Biochemist: How does the starting minibinder sit on its target, the toxin component of a Fic family toxin-antitoxin system?

The target sequence is: MNLEIDLSWLLMTAEQYTPGDPTVTDYGSLLAAITRHQARIFDIAVYPEPQDRAAALMQQLIRVPALERSNELYATAVAYAYLVAGGCNVATTAREVRSLARAIREGKIAVDGIAERLGTWIVDEAEGEGVAGEDGPEESDGEGD

The starting binder is: DFIDYLLSDDDPDETDEDQEVKVFLITQLLVKIIAKAAAAGNKKLDKEAMAAYKELKAYWKAGNTLVKDLSPSLKKKIRNVYEMYIKDLQ

Modelled complex:
């Protein structure tokens, strides 16, 4: 499914998930995120998979802050909520969230790398089938050693 | 245990920023559980998850953003909601 979000969705996400109800200081960044995640070139989606679109949203909102504060949490909330609203089951850790947000802020990761990291947060039917009682290693989520 | 990780506040290597992200992840989990409970018609889980979420947001509005700021009572509510959710998945 190709979920496209709008300004009201972004504002509601800020209200639901961003501590302290920070004010919007740059609506232009919000509009840029909206335009970016649904971008098409010659009728081909620039961000074809849900994690690609979530990465486009997250990168925009970290690199060009839209709120007076808490922009890294907000951008993460947007990416997370986008995946969930699109039907994905999402699981991650605080360390992974902070690591990815830092890499984006510092310009050390391009959008397709961000999408790959977000893709590792997408869990399959195991959560949907009631097998979520036992967690593996939380902070290192590679394919295992 | 995932919920034990999210609710823990005793790791000396954990920063305030880590704890703030944990509260965010708890919030996301509660919102997900509310949505799934509503879709499944599970009114008890829906009510319990919504109550925990509203109490957590009240802590937020009071300026408390860290796991260590959450009362033992609220942590117990969140744990109970998660356990109900996991049972419901079976």
């Amino acid at each position: 499914m190709n979920l496209e979000i709008d300004l009201s969705w972004l504002l509601m996400t800020a209200e639901q998930y961003t501590p302290g109800d920070p004010t919007v200081t740059d609506y232009g960044s919000l509009l840029a995120a909206i335009t970016r995640h649904q971008a098409r070139i010659f009728d081909i989606a620039v961000y074809p998979e849900p994690q690609d679109r979530a990465a486009a949203l997250m990168q925009q909102l970290i690199r060009v802050p839209a709120l007076e504060r808490s922009n890294e949490l907000y951008a993460t909330a947007v990416a997370y909520a986008y995946l969930v609203a699109g039907g994905c089951n999402v699981a991650t850790t605080a360390r992974e969230v902070r690591s990815l947000a830092r890499a984006i802020r510092e310009g050390k990761i391009a959008v397709d790398g961000i999408a790959e990291r977000l893709g590792t947060w997408i869990v399959d039917e195991a959560e949907g089938e009631g097998v979520a009682g036992e967690d593996g290693p939380e902070e290192s989520d590679g394919e295992g050693d | 245990d995932f919920i034990d990780y999210l609710l823990s506040d005793d790791d000396p290597d954990e920063t305030d920023e880590d704890q703030e992200v944990k509260v965010f992840l708890i919030t996301q989990l509660l919102v997900k559980i509310i949505a799934k409970a509503a879709a499944a018609g599970n009114k008890k889980l829906d009510k319990e998850a919504m109550a925990a979420y509203k109490e957590l947001k009240a802590y937020w509005k009071a300026g408390n953003t860290l796991v260590k700021d959450l009362s033992p009572s609220l942590k117990k509510k969140i744990r109970n909601v998660y356990e109900m959710y996991i049972k419901d998945l079976q």

Structural biologist: All structures and binding outcomes here come from computation, not measurement. The binder's second helix lays F24, L25 and Q28 across a largely hydrophobic patch around the target's Y17 and Y80, while its D18 forms a salt bridge with target R98. From the binder's third helix, K57 pairs with target E15, and W60 covers the target's Q16 through P19.

Biochemist: What does the binder candidate F24I/L25E do?

Structural biologist: It ranks far worse than the start, with no reliable pose. F24 lay against the target's Y17, L73 and Y80, and L25 against Y80, T92 and T93. Shrinking one hydrophobic side chain and charging its neighbour probably spoils that fit.

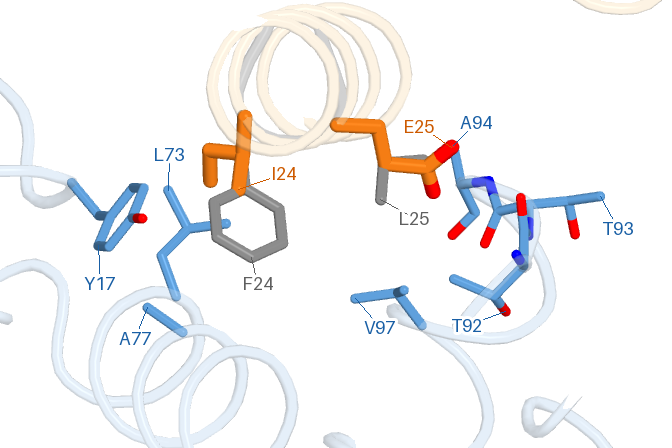
F24I/L25E laid onto the earlier pose near target Y17, L73 and T92, with old side chains gray, new ones orange and target residues blue. The close-ups each come from a single predicted structure, whose polar contacts are dashed; a bond that most other predictions lack is treated as absent in the text.

Biochemist: And F2I/L25S?

Structural biologist: Computed binding goes down sharply, and the binder cannot be placed with confidence. F2, in its first helix, only grazed target T92, so I suspect the loss of leucine's packing to a small, polar serine, though the substitutions aren't separated.

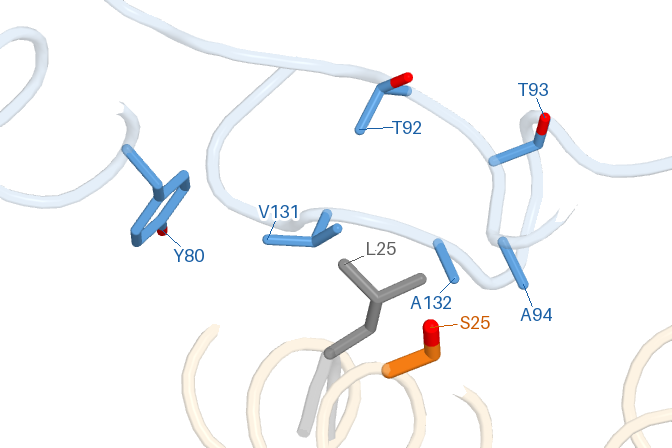
L25S beside target Y80, T92 and T93.

Biochemist: How about Q28W/V31F/K36L?

Structural biologist: It ranks worse, and its pose is uncertain. Q28 and V31 both touched target Y17, where larger rings may not fit, and leucine cannot keep K36's hydrogen bond to target N89.

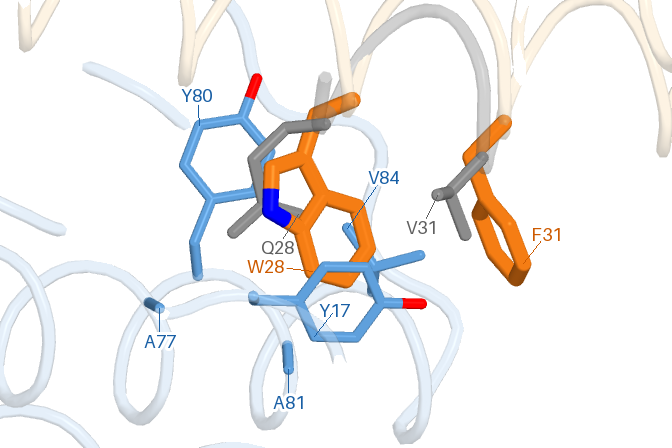
Q28W/V31F near target Y17, Y80 and V84.

Biochemist: What happens with D18W alone?

Structural biologist: It is predicted to bind far worse, with no dependable placement. Aspartate complemented the positive charge of target R98, and a bulky, neutral ring seems a poor replacement.

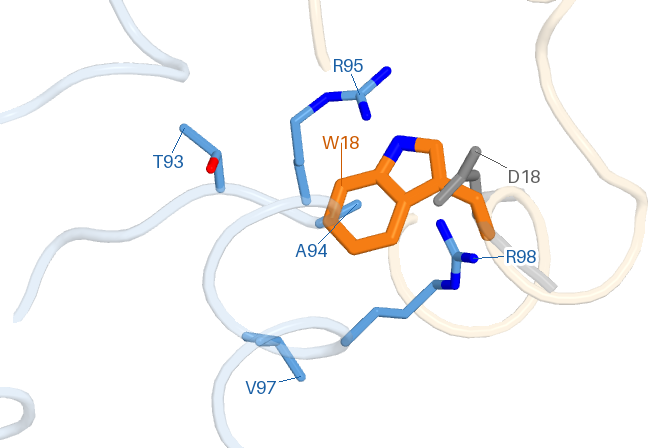
D18W laid onto the earlier pose near target A94, R95 and R98.

Biochemist: And F2Y/Y5N/L25V?

Structural biologist: That ranks far worse, without a trustworthy pose. Y5 rested on target T93 and hydrogen-bonded to the backbone of A94. Shorter side chains at binder positions 5 and 25 may fall short of that stretch, but no single substitution can be blamed.

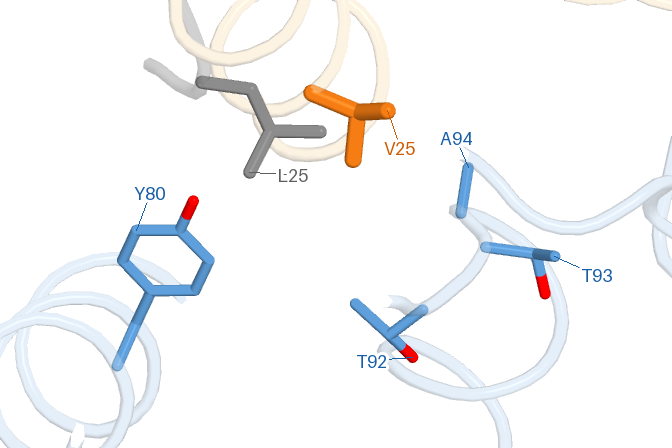
L25V with target Y80, T92 and T93.

Biochemist: What about D1K/E17Q/Q28K?

Structural biologist: Computed binding goes far down, and the pose is unresolved. D1 had no steady contact, while E17 lay against target R98. Removing an acid near that arginine could hurt, as could putting lysine's charge between the target's Y17 and Y80.

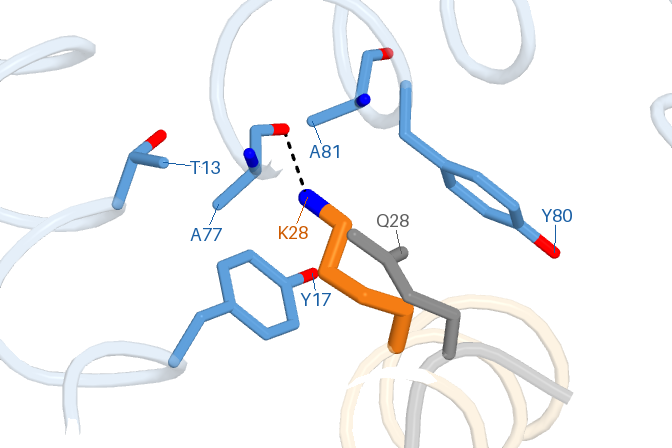
Q28K among target Y17, A77 and Y80.

Biochemist: How does L89Q fare?

Structural biologist: It ranks about the same and isn't kept. Leucine, in the binder's fourth helix, leaned on the target's E129 and G130, whereas glutamine just brushes E125. That packing apparently contributes little.

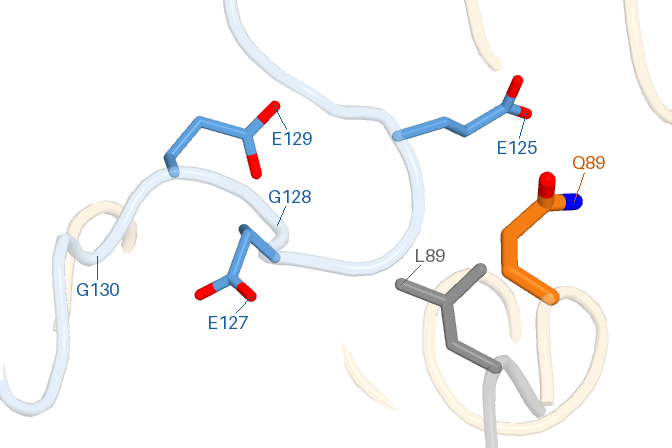
L89Q near target E125, E129 and G130.

Biochemist: And F2G/Q90L?

Structural biologist: Computed binding is essentially unchanged, so the start remains the best design so far. Neither position makes much contact before or after. The binder shifts, losing Y5's hold on target T93 and A94 while bringing L6 against target A132 and W60 against target L73, perhaps an even trade.

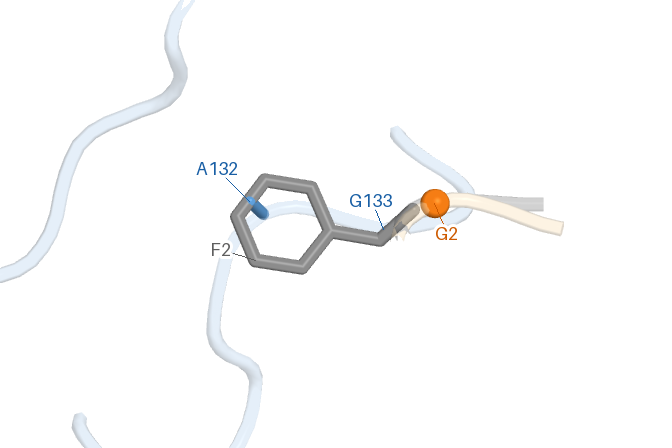
F2G near target A132 and G133, with the old binder laid onto the new pose.

Biochemist: What comes of F2M/E17T/K32Y?

Structural biologist: It is predicted to bind far worse, and no clear pose emerges. E17 lay against target R98, but F2 and K32 only skimmed the target's T92 and V90. Those contacts don't readily explain so large a drop.

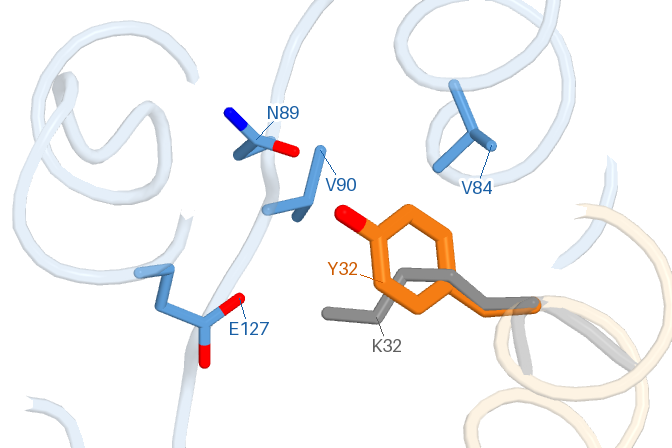
K32Y laid onto the earlier pose near target V84, N89 and V90.

Biochemist: And F2Y/K57R?

Structural biologist: It ranks far better and becomes the best design so far. Y2 hydrogen-bonds to the backbone of target T92, plausibly through the hydroxyl that phenylalanine lacks. R57 keeps the salt bridge to target E15, and the binder's K61 now joins it. Either substitution could be responsible, although F2Y did not rescue the earlier candidate carrying Y5N/L25V.

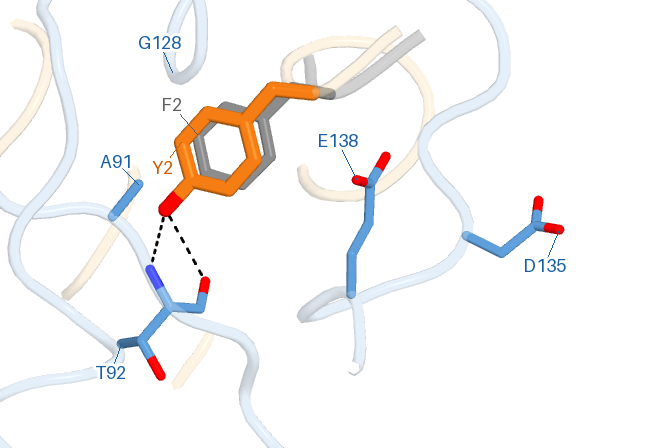
F2Y beside target A91 and T92.

Biochemist: What does D18E do on that background?

Structural biologist: Computed binding goes up, and the substitution is carried forward. The longer acid rests against target R98 but loses the salt bridge. Binder R57 gains a hydrogen bond to the backbone of target Q16, while packing on target L73 falls away. These mixed changes leave the gain unexplained.

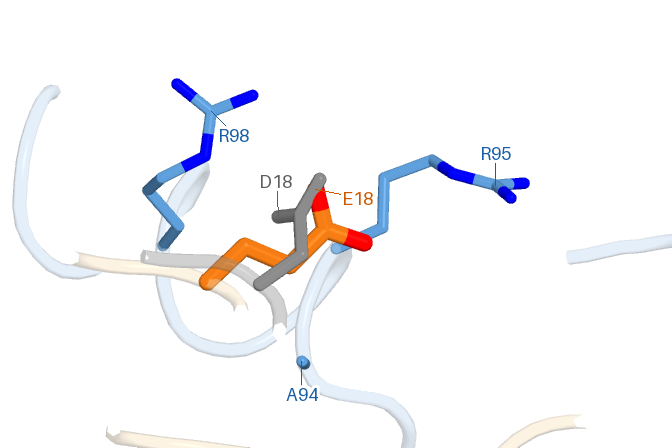
D18E with target A94, R95 and R98.

Biochemist: How about Y5F/F24Q/Q28S?

Structural biologist: That ranks far worse than the best design so far. In a shifted pose, F5 still touches target T93 but loses the hydrogen bond to A94, and S28 touches target Y80 but loses the one to Y17. Binder Q24 forms new hydrogen bonds to the target's Y80 and Y17 backbone, yet these may not repay the cost of burying a polar amide.

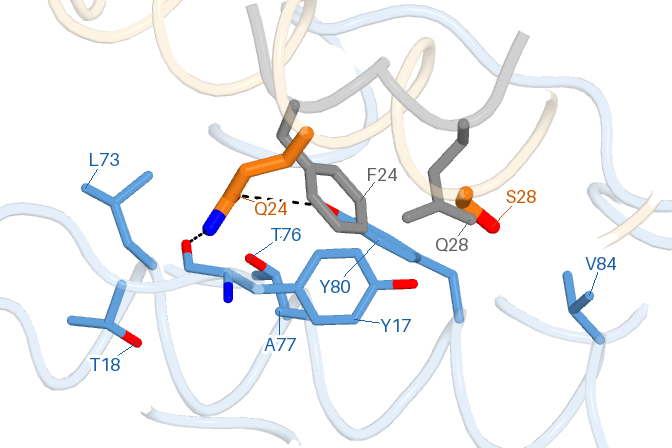
F24Q/Q28S among target Y17, L73 and Y80.

Biochemist: And E18Y/Y82H?

Structural biologist: Computed binding goes down steeply. The binder shifts, with Y18 spreading over the target's A94, R95 and R98, and H82 giving up a faint contact with target A132 and G133. Broader packing may not make up for losing an acid beside those arginines, though Y82H could also matter.

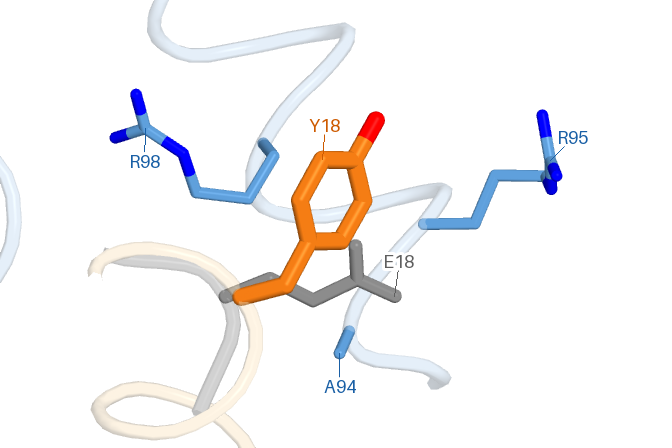
E18Y against target A94, R95 and R98.

Biochemist: What about D1S/E18D/F24M?

Structural biologist: It is predicted to bind better, making it the best design so far. The pose shifts, and M24 lies against the target's Y17, L73, T76 and A77, leaving Y80. Flexible methionine may follow that hydrophobic surface better than a rigid ring. The restored D18 regains its salt bridge to target R98, while S1, like D1, hardly reaches target A132. No substitution earns the credit alone, and this doesn't show that aspartate beats glutamate.

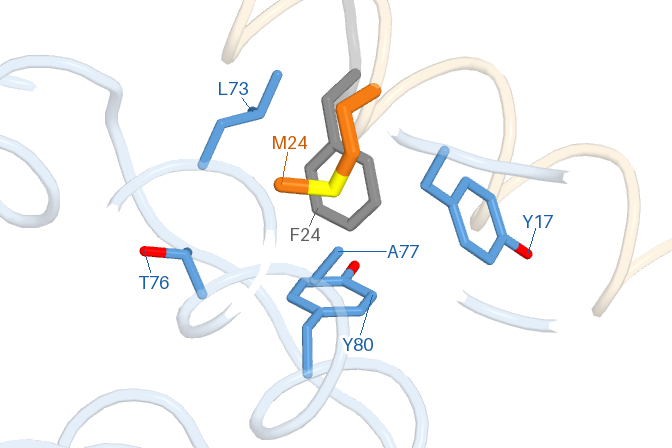
F24M among target Y17, L73, T76 and A77.

Biochemist: How does D18P/K32R/K36H fare?

Structural biologist: It ranks far worse. D18's salt bridge to target R98 disappears, as does the one K36 had by now formed with target E125. R32 exchanges packing on target V84 for a hydrogen bond to the V90 backbone. The lost charge pairs probably matter, and proline may also strain the binder's second helix.

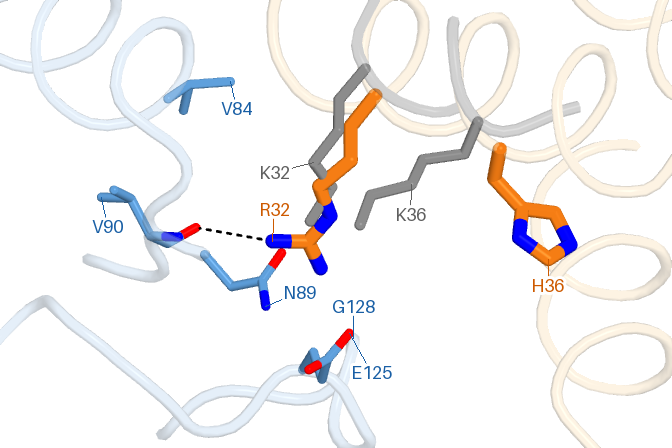
K32R/K36H near target V84, V90 and E125.

Biochemist: And Q28A alone?

Structural biologist: Computed binding goes down. Glutamine nestled against the target's Y17, Y80 and A81 and hydrogen-bonded to the backbone of A77. Alanine keeps only the tyrosine contacts, and the binder's Y53 and R57 let go of target Q16. Glutamine's reach and amide both seem useful here.

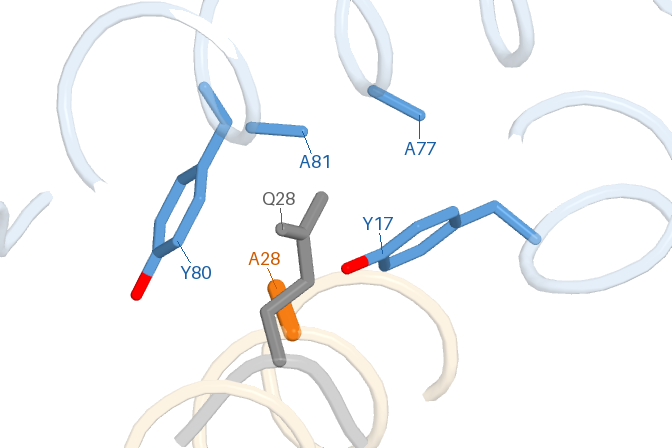
Q28A with target Y17, A77, Y80 and A81.

Biochemist: What happens with Q28N/R57Y?

Structural biologist: It is predicted to bind worse. The shorter N28 preserves the packing but hydrogen-bonds to target Y17 instead of A77. Y57 scarcely meets the target's E15 and Q16, giving up arginine's salt bridge and backbone hydrogen bonds, and binder K61 also loses E15. That broken network is a plausible cause, though Q28N may contribute.

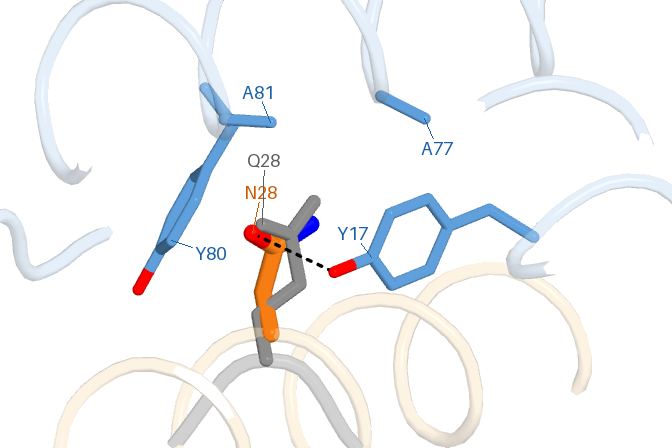
Q28N with target Y17, A77, Y80 and A81.

Biochemist: Which design is best overall?

Structural biologist: The one carrying D1S/F2Y/F24M/K57R, with aspartate back at position 18. It ranks far better than the start, and its interface is predicted with confidence.

Its sequence is: SYIDYLLSDDDPDETDEDQEVKVMLITQLLVKIIAKAAAAGNKKLDKEAMAAYKELRAYWKAGNTLVKDLSPSLKKKIRNVYEMYIKDLQ

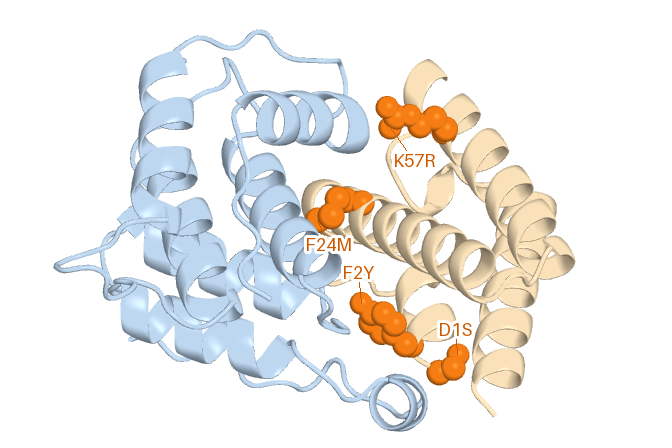
The whole final complex, with the target pale blue, the binder pale orange and the side chains of D1S/F2Y/F24M/K57R as orange spheres.

Biochemist: So what does this target want from a binder?

Structural biologist: The predictions favor a helix with a hydrophobic centre: V21 against the target's A94 and V97, and M24 and L25 across its Y17, L73 and Y80. Beside them they favor glutamine at binder position 28, reaching the backbone of target A77. Binder W60 covers the target's Y17 through P19, though neither it nor V21 was varied.

Around that centre, they favor complementary charges on the binder: an acid at 18 facing target R98, R57 and K61 facing E15, and K36 facing E125. Tyrosines at binder positions 2 and 5 supply hydrogen bonds to the target backbone at T92 and A94, while position 89 looks tolerant.

They disfavor polar or shortened side chains at binder positions 24 and 25, aromatics or proline at 18, and every replacement tried at 28. Much of that rests on grouped substitutions, so the clearest warnings are the isolated ones, D18W and Q28A.